# Interface mutations in a minibinder against a Rhipicephalus salivary lipocalin

The site on the putative group I salivary lipocalin from Rhipicephalus posed a mixed chemical problem: a binder had to cover the exposed hydrophobic face of a helix while accommodating the arginines and lysines nearby.

Target sequence: MIAGRRIRGAAKYAVLMILLQFGQSNYIRDYEDISKFYSQDARVETLYTTMGPGECKVDKVTKAYGVNVQFTRHFHSKHTLHLMGHFVNHRHRWYSVELDTMDVKKKDGSYYSTERLLHIFANGNCGIFSITRNWGGRGNQYELRVKNGYNGYGKCYSRFELDTKRAGVFKKIKPCKNKR

Starting 70-residue binder: GLLSQKPLSQIRFVIEMMRTDKEILDSVSKEILINFYIFLESRLEVPGETDEARDVANDALDFVHKVLKQ

Predicted complex (target, then binder):
């Protein structure tokens, strides 16, 4: 009886100390605000993508309202999609955090992609995005996007290269910029 | 860095204890569980983490999520 209570008391302390240790070691990543990237009238150009050559594109925001955005996606193949984005943060529902993610649907409401702004550079003019087209899938693809024709993206690219190497998709990088 | 075997064993231990002993679970404040949730979620975003580490973190996240939603 007394030995059983001492063992349970020790287990409570061990659990609490371990949980507190992990909480103290938290590196709480600053979440980027994707709405400041996909803002009213923004022109967002994909310069590098791991999703294949058909994914080179320019997004043009036509309407930004609250946590929603309407934009057109203009592929280099001349194909154009009319898309709706909804800003969310999928990871921290229990407290207020920046909305780093855009859940994208087609006009008919069907799912298109989930696009997350991982890192922002150049005072908001270059961003590294992770893209998922297959809900429930494990692999994410990566893109480097620039806002409004920004061309000083060297530090942004260095981080993009690092992230794609760590994720094992570095060899899939496709440069999108055609000189014409 | 990457999770080694010691942190993984610690995660398994605390989850097993909380899953199997309600008195232990009830002794853990919501704030402590939320901070643990944040830690676990951050590990899923570490490039190069092993499948084992991700499986342990996901199992723990599912448990803590269910507890926090009660």

All structures and outcomes described here were computed, and none was measured experimentally.

Initially, binder helix 1 lay against target V15, I18, L19 and F22, while helix 3 extended toward target R91, W94 and Y95. Each step introduced mutations into the reference, the best binder up to that point, and was judged against it.

## Step 1: E23->D and E41->Y

Binder E23 formed salt bridges with target R8 and K12, and binder E41 rested on target R91. Given E23->D and E41->Y, the binder was predicted to bind about as well as the reference, which was retained. The shorter D23 kept only the R8 interaction, while Y41 lay against target H90 and R91. The K12 salt bridge may have been dispensable, or the mutations may have offset each other.

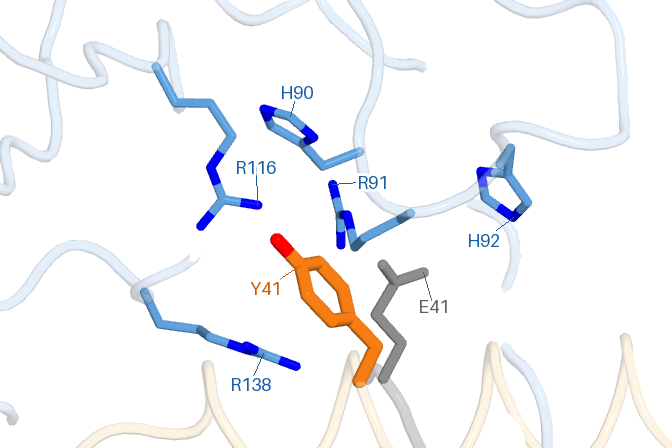
E41->Y near target H90, R91 and H92, with the old side chain gray, the new one orange and target residues blue. Dashes in these pictures mark polar contacts in a single prediction; the description keeps to bonds found in a majority of the models.

## Step 2: F13->M and F39->H

In binder helix 1, F13 touched target A14 and I18; in helix 3, F39 touched target F22 and made a backbone hydrogen bond to target N26. Predicted binding strength with F13->M and F39->H was lower than for the reference. The variant could not be placed reliably, leaving its contacts unknown. Losing either phenyl ring could have reduced hydrophobic coverage of the target helix.

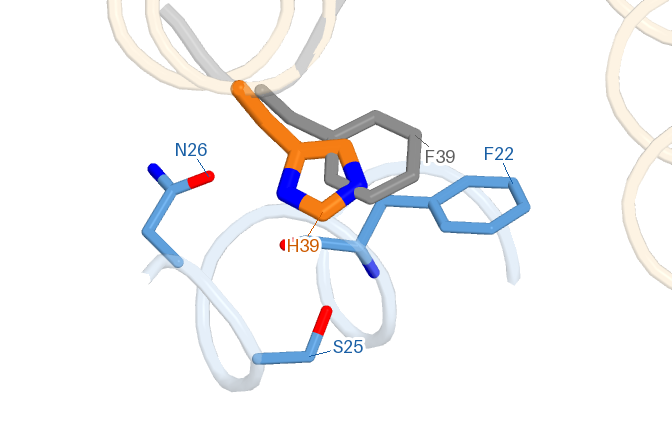
F39->H, superimposed on the reference pose, beside target F22, S25 and N26.

## Step 3: P7->I and Y37->F

Binder P7, in helix 1, contacted target F22, and binder Y37, in helix 3, contacted target W94. With P7->I and Y37->F present, the modelled hold on the target stayed about the same, and neither was kept. Both replacements retained their partners, suggesting that the tyrosine hydroxyl mattered little here. Elsewhere, binder H65 gained target W94 and binder Q10 lost target F22.

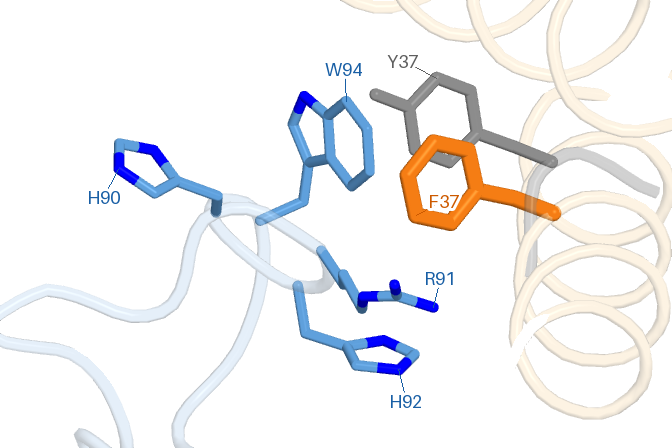
Y37->F near target H90, R91, H92 and W94.

## Step 4: Y37->L

This mutation replaced the binder ring lying against target W94 with a branched aliphatic group. The computed verdict on Y37->L was essentially unchanged binding, so the reference stood. L37 only grazed target H92, W94 and Y95, implying that the aromatic contact contributed little in this pose.

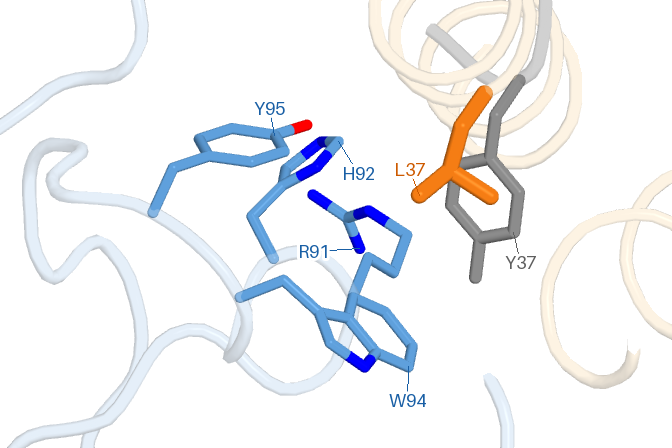
Y37->L near target H92, W94 and Y95.

## Step 5: I38->E and P47->Y

Binder I38, in helix 3, touched target Y95, and binder P47, in a loop, touched target R166. As for I38->E and P47->Y, predicted binding was largely unaffected, and the pair was dropped. E38 met target H92 and hydrogen-bonded to Y95, while Y47 kept R166 and hydrogen-bonded to target Y142. These bonds may merely have repaid the cost of stripping water from polar groups.

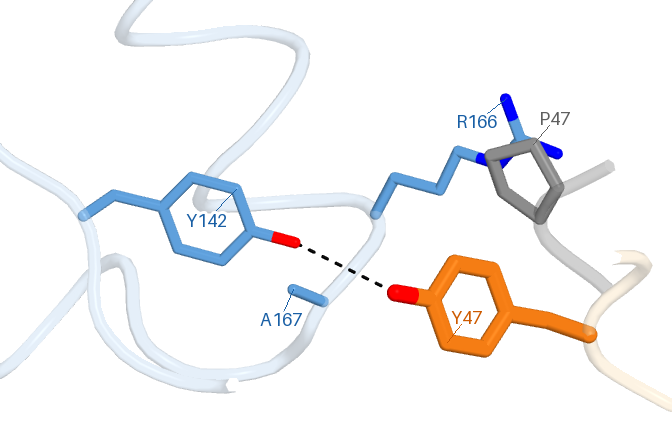
P47->Y beside target Y142, R166 and A167.

## Step 6: P7->F and F36->M

Binder P7 and F36 both contacted target F22, with F36, in helix 3, also covering target L19. A binder given P7->F and F36->M was expected to bind worse. No dependable pose emerged. Flexible methionine may have fitted less well than the ring it replaced, or phenylalanine may have crowded position 7, where isoleucine had been tolerated.

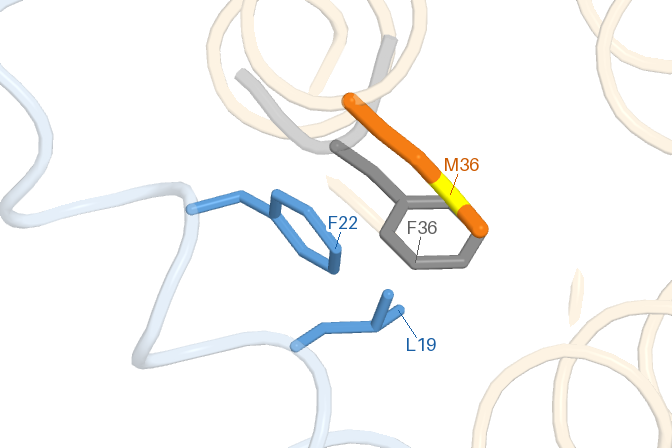
F36->M beside target L19 and F22.

## Step 7: I34->Y and L44->E

In binder helix 3, I34 rested on target W94, whereas L44 had no persistent partner. Predicted binding strength with I34->Y and L44->E was far higher, and this variant became the reference.

The pose shifted toward another target helix. Y34 hydrogen-bonded to target R159 and D163 and lay against target R166. Binder Y37 moved from target W94 to L162, binder E41 moved from target R91 to F121, and binder I38 gained target R159. Tyrosine plausibly suited this charged patch because its hydroxyl can both donate and accept hydrogen bonds while its ring supports an arginine. E44 had no lasting contact, but its charge could have favored the basic surface, so neither mutation could be credited alone.

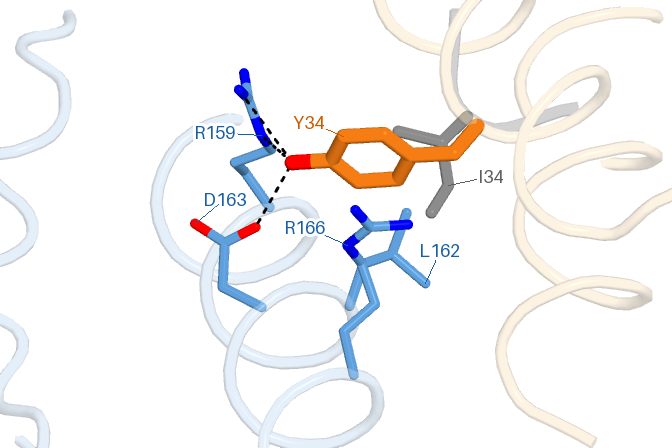
I34->Y among target R159, L162, D163 and R166, with the old binder superimposed on the new pose.

## Step 8: I38->L and E41->D

Binder I38 now touched target N26 and R159; binder E41 lay against target F121 and R159 and formed a salt bridge with the latter. With I38->L and E41->D present, the modelled hold loosened greatly. The binder shifted back toward its earlier partners: L38 met target H92, D41 paired with target R91, and binder Y34 exchanged target R159, D163 and R166 for W94. Altered branching, a shorter acid or both probably spoiled the fit around R159.

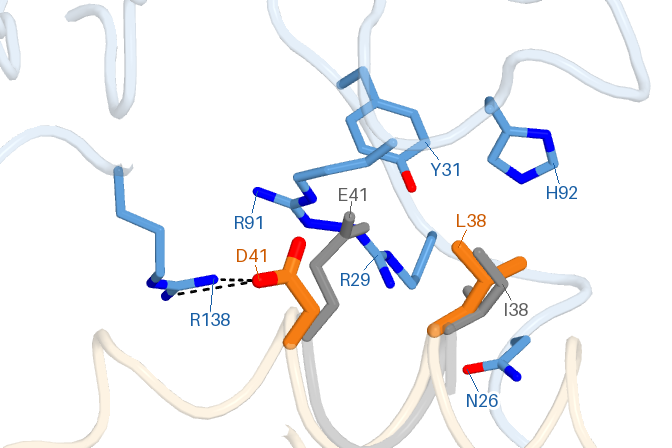
I38->L and E41->D near target N26, R91 and H92, with the old binder superimposed on the new pose.

## Step 9: I32->W and I38->L

In binder helix 3, I32 covered target L19 and L20, and I38 contacted target N26 and R159. The computed verdict on I32->W and I38->L was sharply reduced binding. The complex could not be modelled with confidence. Tryptophan may have been too bulky beside the leucines, although I38->L, shared with the previous step, was also suspect.

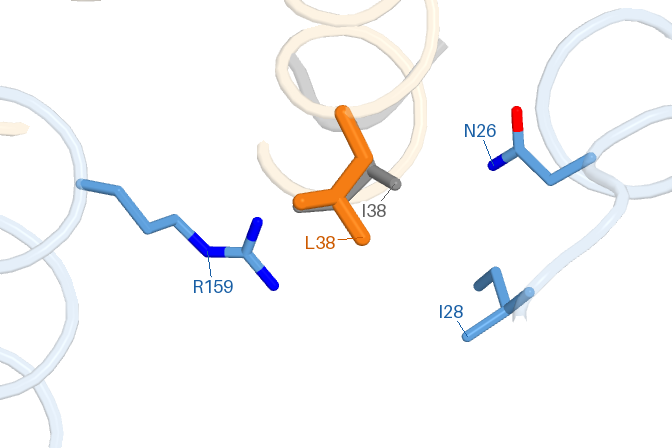
I38->L, superimposed on the reference pose, near target N26, I28 and R159.

## Step 10: E23->W and E41->Q

Binder E23 and E41 formed salt bridges with target K12 and R159, respectively. In the case of E23->W and E41->Q, predicted binding suffered. W23 lay against target R8 and K12, while Q41 still touched target F121 and R159 but offered the arginine only a neutral hydrogen bond. Lost charge pairing at either position was the likely cause, despite added packing by binder I24 and V28.

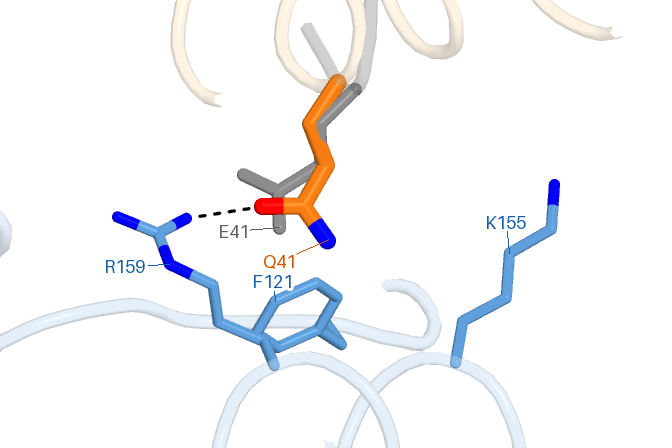
E41->Q beside target F121, K155 and R159.

## Step 11: V28->M and I38->T

Binder V28, in a loop, touched target L19, and binder I38 sat against target N26 and R159. Given V28->M and I38->T, the binder was expected to bind much as before, and the reference was retained. M28 spread across target V15, L16 and L19, while T38 kept N26 and hydrogen-bonded to R159. Threonine, beta-branched like isoleucine, may have preserved the local fit. Any gain was perhaps offset when binder Q70 lost its backbone hydrogen bond to target K165.

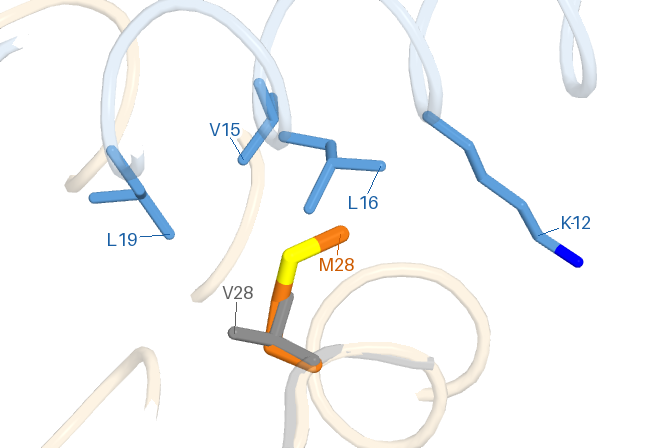
V28->M near target K12, V15, L16 and L19.

## Step 12: Y37->M

Binder Y37 rested on target L162. Modelled binding strength for the Y37->M variant fell below that of the reference. M37 reached target R159 and L162, but hydrogen bonds from binder Y34 to target D163 and from binder H65 to the target S158 backbone disappeared, although others formed elsewhere. The ring, dispensable in the earlier pose, apparently helped position its neighbors in this one.

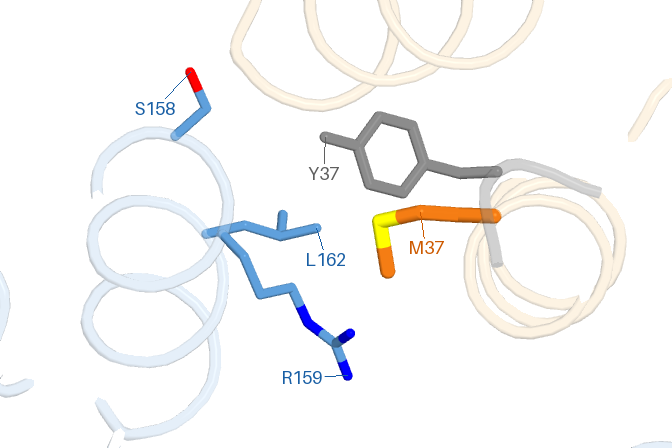
Y37->M beside target S158, R159 and L162.

## Step 13: P7->E and L61->Q

Binder P7 contacted target F22, while L61, in binder helix 4, had no stable partner. With P7->E and L61->Q present, the predicted hold tightened, and both entered the reference. E7 still touched F22, and Q61 hydrogen-bonded to target K155. An amide suits a lysine neighbor better than leucine does, which offered one explanation, although a contribution from E7 could not be excluded.

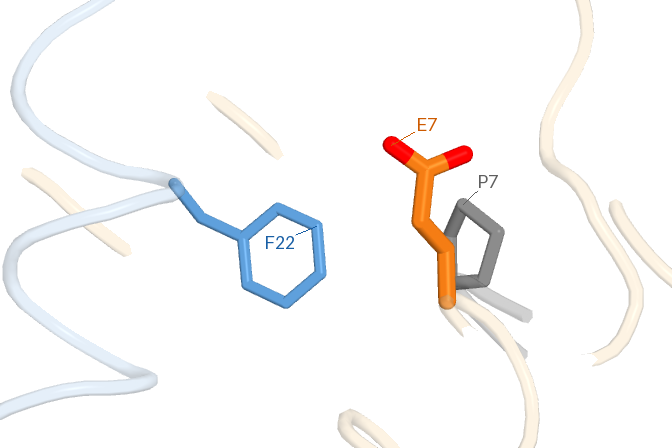
P7->E beside target F22.

## Step 14: K69->L

In binder helix 4, K69 touched target E161 and F170, formed a salt bridge with E161 and made a backbone hydrogen bond to target K165. The computed verdict on K69->L was improved binding, and the mutation was carried forward. L69 nestled among target E161, L162, K165 and F170. Covering this partly nonpolar patch was probably worth more than the salt bridge, and removing a positive charge near K165 may also have helped.

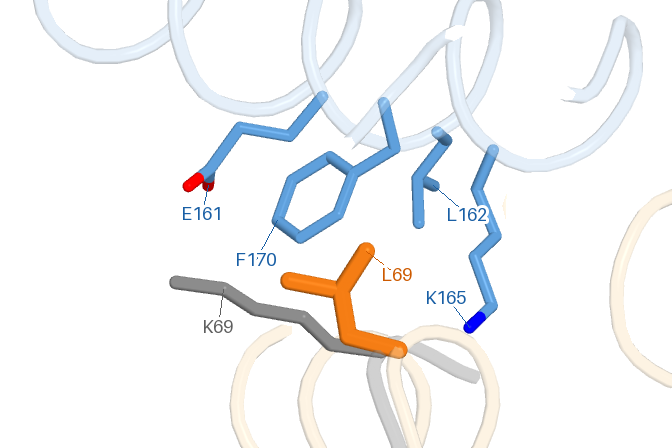
K69->L among target E161, L162, K165 and F170.

## Step 15: I24->L and E41->D

Binder I24, in helix 2, touched target V15; binder E41 combined packing against target F121 and R159 with its salt bridge. As for I24->L and E41->D, predicted binding suffered severely, and both were discarded. L24 kept V15 and added target K12. D41 retained the R159 salt bridge but lost the packing, suggesting that glutamate's length mattered, although an effect of L24 remained possible.

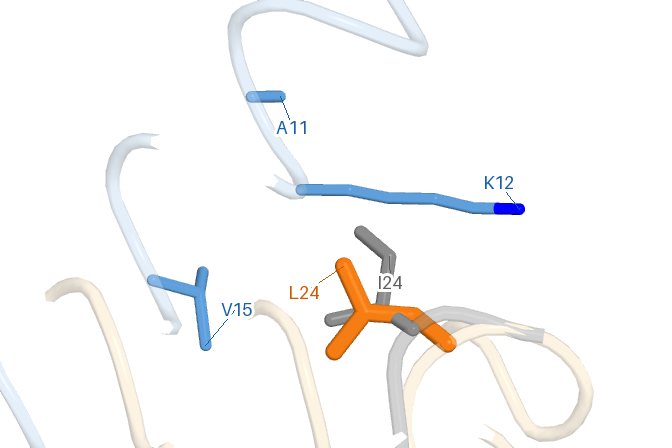
I24->L near target A11, K12 and V15.

## The best design and the target's preferences

The best design, from step 14, carried P7->E, I34->Y, L44->E, L61->Q and K69->L and was predicted to bind far better than the start.

Its sequence: GLLSQKELSQIRFVIEMMRTDKEILDSVSKEILYNFYIFLESREEVPGETDEARDVANDAQDFVHKVLLQ

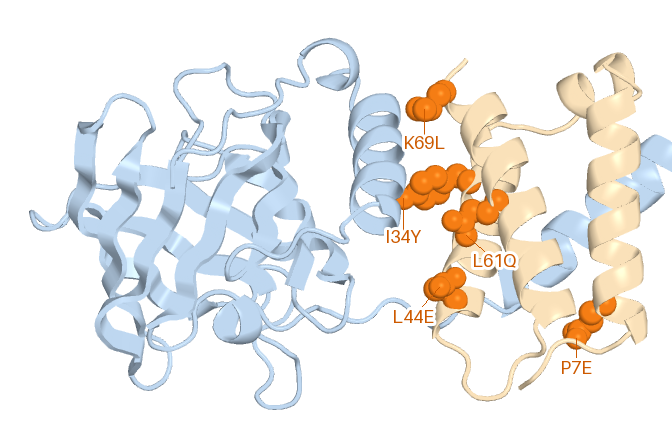
The whole final complex, with the target pale blue, the binder pale orange and side chains differing from the start as orange spheres.

The predictions favored a binder spanning two target helices. On the first, target V15, I18, L19 and F22 were covered by hydrophobic binder residues, including F13, V14, I32, F36 and F39, while acidic binder D21 and E23 paired with target R8. On the second, the favored binder offered tyrosine at 34 to target R159 and D163, a ring at 37 to target L162, and a beta-branched residue at 38 and glutamate at 41 to target R159. It also placed a hydrogen-bond acceptor at 61 near target K155 and leucine at 69 against target L162 and F170.

In this arrangement, the predictions argued against methionine at binder position 37 and lysine at 69. On the less direct evidence of paired mutations, they also disfavored replacing the binder's interface phenylalanines, putting tryptophan at 32 or leucine at 38, neutralizing E23 or E41, and shortening E41.